Q: The target is a serine hydrolase family protein from Staphylococcus lloydii.

Target sequence: MTDIVIIHSKLGDATNHWYDWLRNNLQLEGYNVTLFDMADAYSKPLEAWVKTLDEQVNISKNDTYVITHGYGALAGLKYLELQDIDPIEGVFIISGFKEDAKDLDDNLSLDTESLDYENIRKKARQFYGLCAKDDKYVSYKETERLMEILKGTCKIKSHGGHFIDEDGFTTFITLQENIQKIMSK

Starting binder: NEELLEEFYDAYDDYFANLTPENRRRFLAKYEEIAAASRESGDPEFQAKVARFDALGEELRAEEAQ

Predicted starting complex, target first:
């Protein structure tokens, strides 16, 4: 049974946006899904995110996918960097960033500088990016840049914003179908 | 057919994120493209994926006609 971890963004918690919708649909398909849930995530530093991930997530097998959103991508990548594991199957990065994001955190450059991307690339077989040209929090150029460094793919939508409730995203069929296509190979 | 499905999924998300007549028309145009491709295809997996959206396509086609 394939394991899936979903890591929410700072702009909400596990009950927001499309996370619970995606978890439910993937569980119906027979996957073992862990939806990461961090109280007061908006106000917490990277170290708290990584600590909470270490408490809630146990990567016990290589047949694992990690799905990350916004700041959750930064936290997820740092978490993976620190794991002493053989590579997992894949990481999905929705609206991730390399250096900067508007209005998310004043210390983002310090957080992103802490990542060892060479080591992170060894922790997963593939990296899959998704972003939107109209994202007002994370420029799609930031996601492109991140995916280039990770040697992954990057799908750029014309619309979608940051893929949150305020952008109308309580479902996310593009993401679900892409995940299922990749996992069913 | 894979590119057609991807374009359809984009239009689907665009419409349900922002329910405008323009987005509905774009959704319907993309649905008609995959529905036509499905009728011409001998691939049961592709046909099954498209069929999941037939009820919705019919409903929105009726709305657009009004």
């Amino acid at each position: 049974m394939t394991d899936i971890v979903i890591i929410h963004s700072k702009l909400g918690d596990a009950t927001n946006h499309w996370y619970d919708w995606l978890r439910n649909n993937l569980q119906l398909e027979g996957y073992n899904v862990t939806l990461f849930d961090m109280a007061d995530a908006y106000s917490k530093p990277l170290e708290a995110w990584v600590k909470t991930l270490d408490e809630q997530v146990n990567i016990s097998k290589n047949d694992t996918y990690v799905i990350t959103h916004g700041y959750g991508a930064l936290a997820g990548l740092k978490y993976l960097e620190l794991q002493d594991i053989d590579p997992i199957e894949g990481v999905f990065i929705i609206s991730g960033f390399k250096e900067d994001a508007k209005d998310l955190d004043d210390n983002l450059s310090l957080d992103t500088e802490s990542l060892d991307y060479e080591n992170i690339r060894k922790k997963a077989r593939q990296f899959y990016g998704l972003c939107a040209k109209d994202d007002k929090y994370v420029s799609y150029k930031e996601t492109e840049r991140l995916m280039e460094i990770l040697k992954g793919t990057c799908k750029i939508k014309s619309h979608g914003g940051h893929f949150i409730d305020e952008d109308g995203f309580t479902t996310f069929i593009t993401l679900q179908e892409n995940i299922q296509k990749i996992m069913s190979k | 057919n894979e590119e057609l499905l991807e374009e359809f999924y984009d239009a689907y998300d665009d419409y349900f994120a922002n329910l405008t007549p323009e987005n509905r028309r774009r959704f319907l145009a993309k649905y008609e493209e995959i529905a036509a491709a499905s009728r011409e295809s001998g691939d049961p997996e592709f046909q099954a994926k498209v069929a999941r959206f037939d009820a919705l396509g019919e409903e929105l086609r009726a709305e657009e006609a009004q």

A: All structures here are computed, and every effect on binding is a judgment from a model's view of the interface, not a measurement.

Q: The first trial is Y12H, in the binder's first helix. What happens?

A: It ranks far worse than the starting design, which stays the baseline. Y12 rests against the target's I173, whereas with histidine the model cannot place the binder reliably. A smaller, more polar ring probably covers that hydrophobic side chain less well.

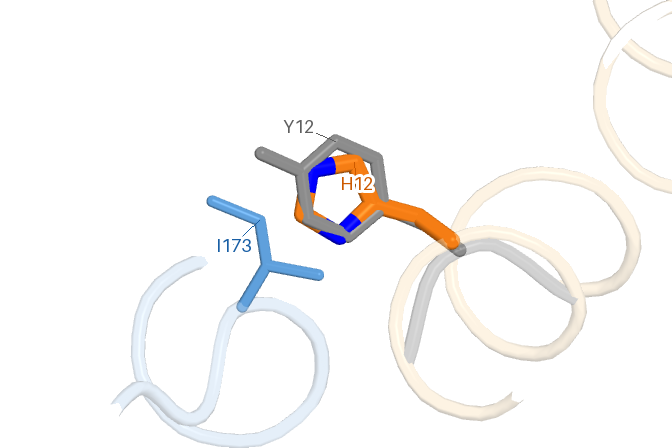
Y12H beside the target's I173, with the old side chain gray, the new one orange and target residues blue. Only one of the repeated predictions is pictured each time, with dashes for its possible hydrogen bonds; only those that persist from model to model count as bonds in the text.

Q: What about D13Y, next door?

A: Predicted affinity decreases sharply. D13 nestles against the target's F169, F172 and I173, hydrogen-bonding to the backbone of I173 and T174 and to the T174 side chain. Tyrosine leaves no dependable binding arrangement. A short carboxylate suits backbone NH groups, and a bulky ring is unlikely to replace it.

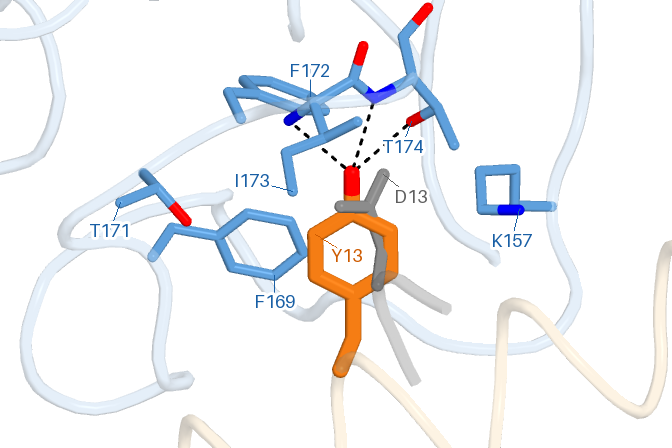
D13Y with the target's K157, F169, F172, I173 and T174.

Q: And E2D+E6D+F53Y?

A: This ranks better and becomes the baseline. D2 keeps the salt bridge that E2 makes with the target's K181, while D6 loses the one to K155. In the third helix, F53 has no lasting target contact, but Y53 hydrogen-bonds to the target's E177. That hydroxyl is a plausible source of the gain, though the swaps are not separated.

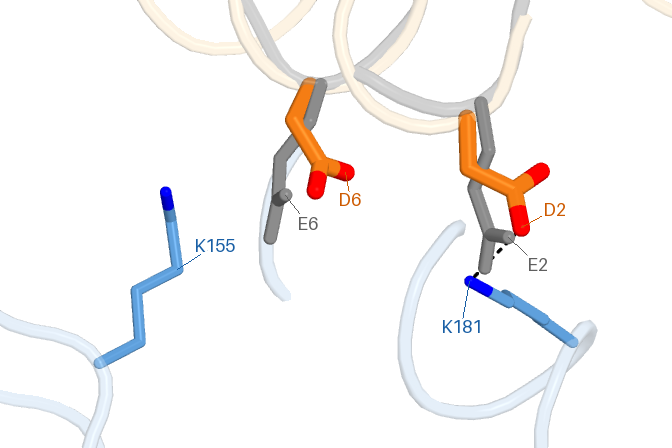
E6D and E2D with the target's K155 and K181.

Q: How does D2L+F16L+A17I fare?

A: The predicted effect is strongly negative, and the complex becomes uncertain. Leucine cannot keep D2's salt bridge to the target's K181. F16 only grazes the target's G168, while A17 sits against G168 and F169, where a branched isoleucine may be crowded. Any of these swaps could be responsible.

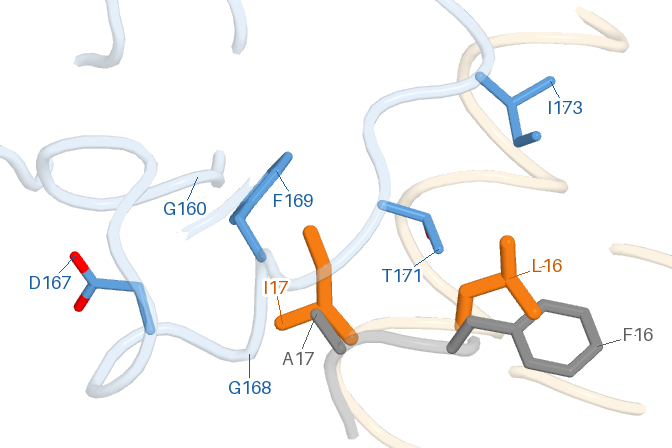
A17I and F16L near the target's D167, G168 and F169.

Q: What does Y9F+F16K+K49V do?

A: Predicted affinity is much lower, with no trustworthy placement. Y9 lies across the target's I173, T174 and E177, making a backbone hydrogen bond with T174, and phenylalanine lacks the hydroxyl for its bond to E177. K16 also brings a charge near the target's G168, and V49 replaces a lysine with no regular target contact. The blame cannot be divided.

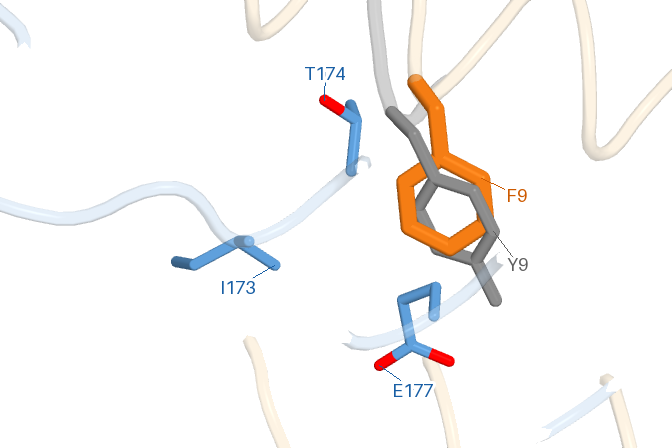
Y9F with the target's I173, T174 and E177.

Q: Next is D13T+R52H.

A: It ranks far worse, and the model settles on no convincing complex. Threonine removes the carboxylate that bonds to the target's I173 and T174. Histidine, shorter than arginine and mostly neutral, is unlikely to keep R52's salt bridge from the third helix to the target's E177. Either loss may matter.

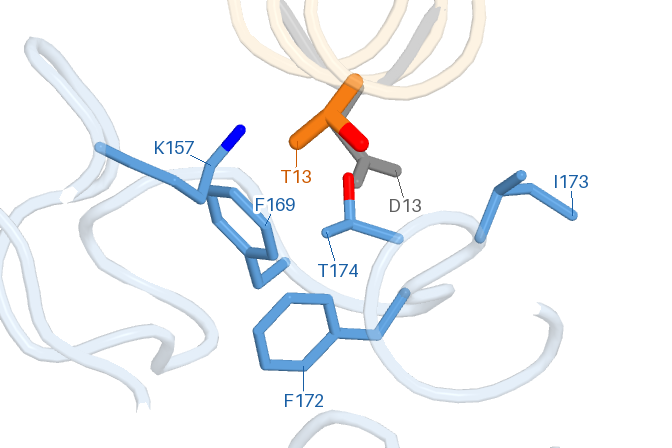
D13T, laid onto the earlier design's pose, with the target's F169, F172, I173 and T174.

Q: What comes of F27M+R52E?

A: Predicted affinity increases, and both swaps join the baseline. Position 27, in the second helix, has no steady hold on the target with either residue. E52 trades a salt bridge for a like charge near the target's E177, and Y9 loses its hydrogen bond there. However, the binder's K49 now leans on E177 and forms a salt bridge with it. Lysine may be the better-placed partner, but this is an inference, and M27 could contribute.

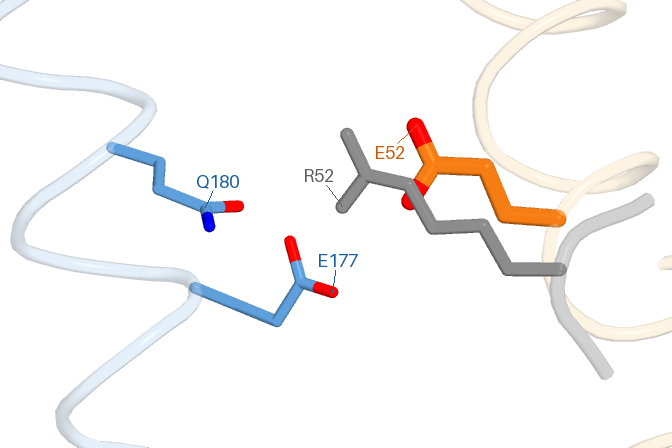
R52E near the target's E177 and Q180.

Q: How about F16H+E52R?

A: The predicted effect is strongly negative. R52 and Y9 regain their bonds to the target's E177, while K49 loses its contact. F16 brushes the target's G168 and T171, and H16 only G168. The displaced lysine, the more polar ring or both may be costly.

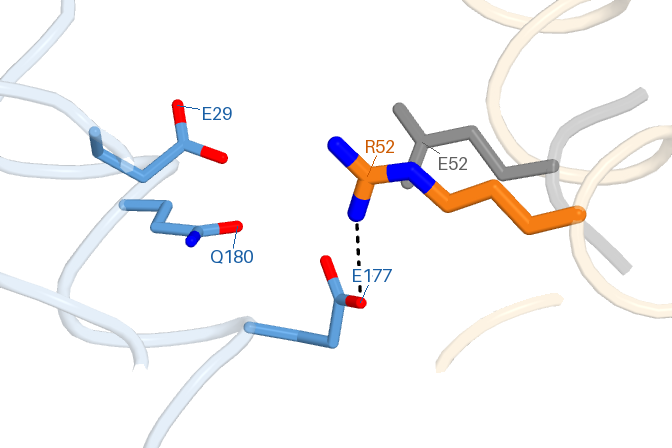
E52R with the target's E177 and Q180.

Q: And Y9K+A17S+Y53H?

A: Predicted affinity falls steeply, and the binder's position becomes unreliable. The swaps remove Y9's ring from the target's I173, T174 and E177, and Y53's ring and hydroxyl from E177. Serine also adds polarity where A17 meets the target's G168 and F169. Losing both tyrosines seems damaging, but no swap is isolated.

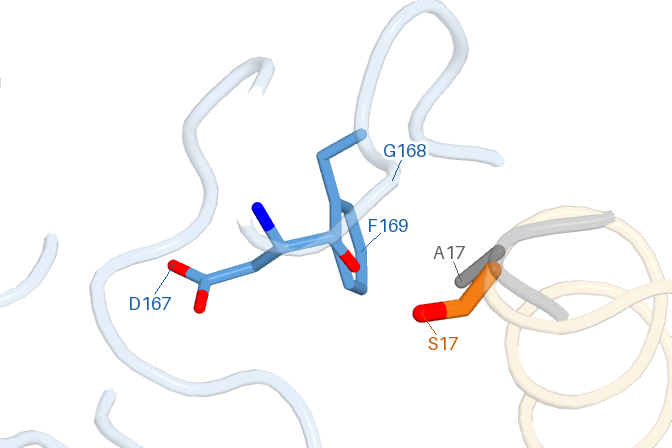
A17S, laid onto the earlier design's pose, by the target's D167, G168 and F169.

Q: What happens with A17K+A51E+E59R?

A: It ranks far below the baseline. K17 gives up alanine's fit against the target's G168 and F169, instead touching D167 and hydrogen-bonding to its backbone. The salt bridge to the target's K155 passes from the binder's D10 to D6. Positions 51 and 59, in the third helix, make no lasting target contact before or after. This suggests that 17 needs a small side chain, though the other swaps could act indirectly.

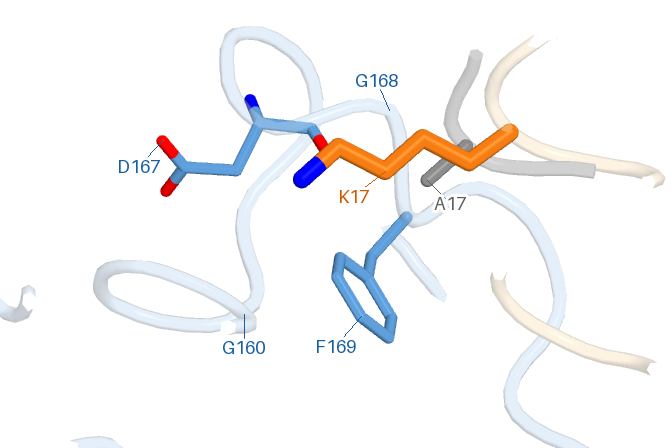
A17K with the target's D167, G168 and F169.

Q: What does D10Q do alone?

A: Predicted affinity is lower. D10, on the first helix, forms salt bridges with the target's K155 and K157. Neutral glutamine instead touches and hydrogen-bonds to the target's H159, and the binder's A17 loses contact with F169. The new bond apparently does not repay the lost charge pairing.

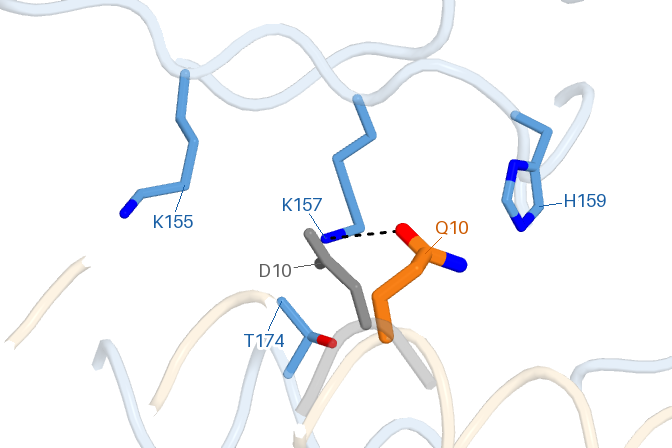
D10Q with the target's K155, K157 and H159.

Q: Then Y9H+D13Q?

A: This ranks much worse, with no dependable complex. Histidine offers less surface than Y9 to the target's I173, T174 and E177. Glutamine is longer than D13 and uncharged, so it may not fit the same bonds to I173 and T174. Both positions change together, but the result agrees with the earlier swaps there.

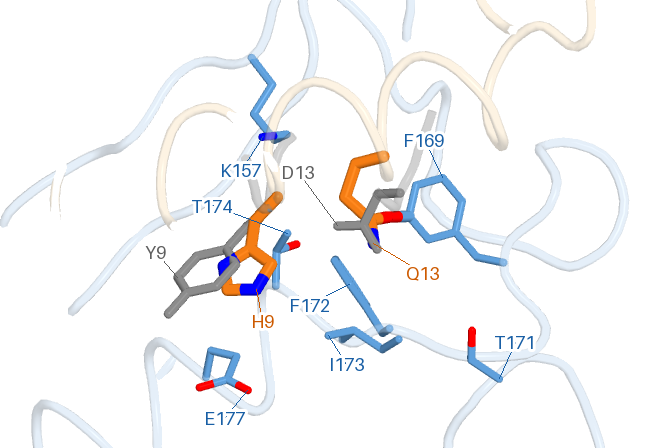
D13Q and Y9H with the target's F169, F172, I173, T174 and E177.

Q: How does M27L+E52R compare?

A: The predicted effect is negative. Position 27 still makes no steady target contact. Once more, R52 and Y9 bond to the target's E177 while K49 lets go. The repeat supports a preference for K49 as the partner, although arginine never returns without a second swap.

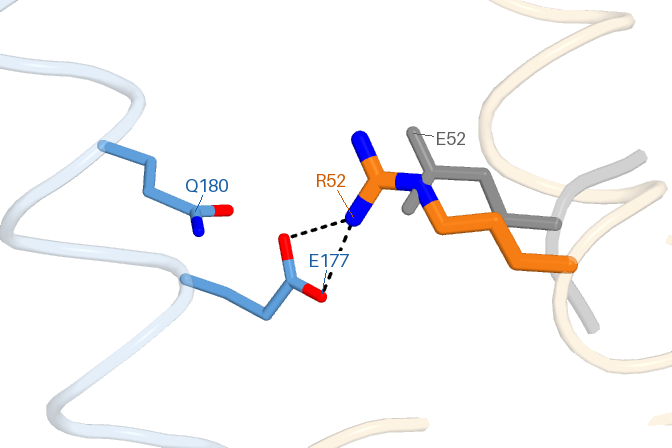
E52R beside the target's E177 and Q180.

Q: What about F16Q+Y53F?

A: Predicted affinity decreases greatly, and the model cannot position the binder with confidence. Phenylalanine lacks the hydroxyl that links Y53 to the target's E177, and glutamine puts a polar group where F16 skims G168 and T171. Earlier designs do form a modelled interface with F53, so Q16 is suspect, but the pair is not separated.

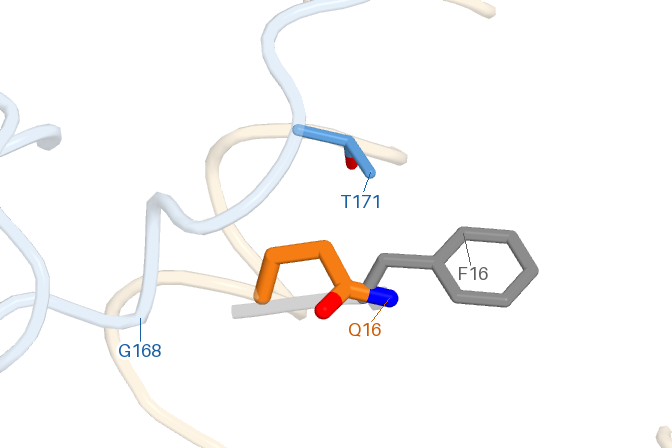
F16Q near the target's G168 and T171.

Q: And F16M?

A: It ranks better and is carried into the baseline. Methionine touches the target's G168 and T171 as lightly as phenylalanine does, so its own contacts do not explain the gain. Elsewhere, the binder's Y9 regains its hydrogen bond to E177, D10 adds one to T174, and D13 forms a salt bridge with K157. A flexible, unbranched, nonpolar side chain may let the first helix settle more favorably.

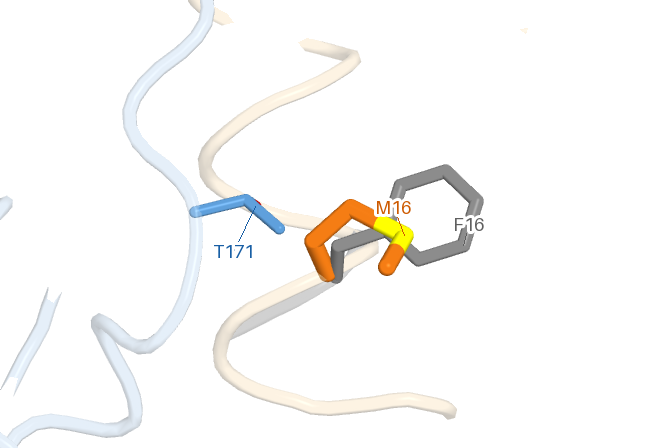
F16M beside the target's T171.

Q: What is the effect of D6R+K49H?

A: Predicted affinity is far lower, and the binding arrangement is uncertain. D6 only brushes the target's K155 and N178, but arginine would bring a positive charge near that lysine. Histidine probably cannot sustain K49's salt bridge with the target's E177. Either change could account for the drop.

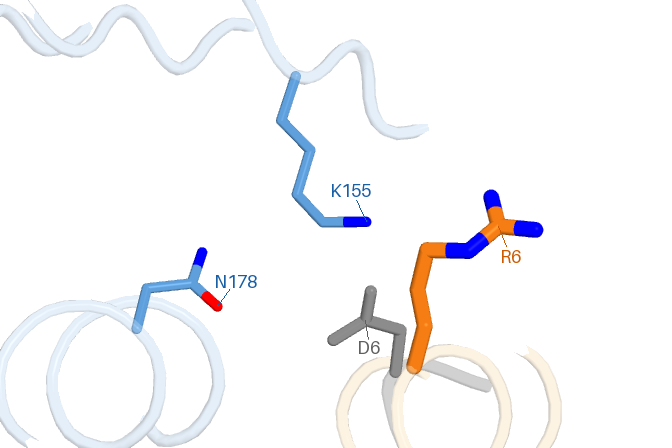
D6R, laid onto the earlier design's pose, with the target's K155 and N178.

Q: Which design ranks best overall?

A: The one carrying E2D+E6D+F16M+F27M+R52E+F53Y. It ranks far better than the start, and its interface is predicted with confidence.

Final binder: NDELLDEFYDAYDDYMANLTPENRRRMLAKYEEIAAASRESGDPEFQAKVAEYDALGEELRAEEAQ

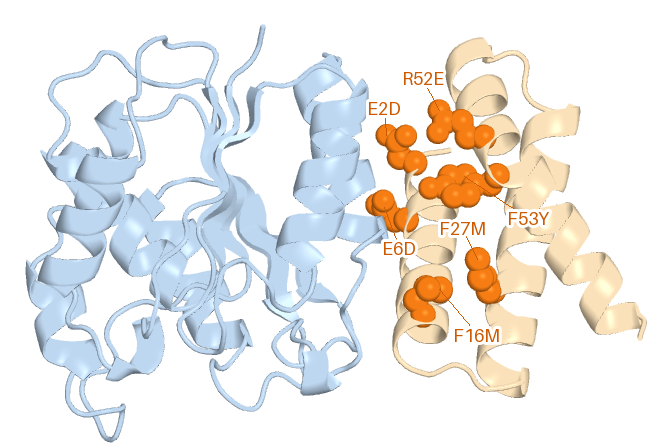
The whole final complex, with the target pale blue, the binder pale orange and side chains that differ from the start as orange spheres.

Q: What does this target want from a binder?

A: The predictions favor a first helix laid along the target's stretch from G168 to E177. On the binder, that means aspartate at 13 to bond with the I173 and T174 backbone, tyrosines at 9 and 12 to cover I173, and a small alanine at 17 against G168 and F169. Position 16 does best with methionine. Acidic residues at 10 and 2 meet the target's lysines, D10 pairing with K155 and K157, and D2 with K181. From the third helix, K49 and Y53 hold the target's E177, with glutamate favored over arginine at 52 despite its like charge.

Single swaps argue against histidine at 12, a bulky ring at 13 and removing the charge at 10. Combined swaps argue, less firmly, against replacing Y9, K49 or Y53, polar residues at 16, larger ones at 17 and a positive charge at 6.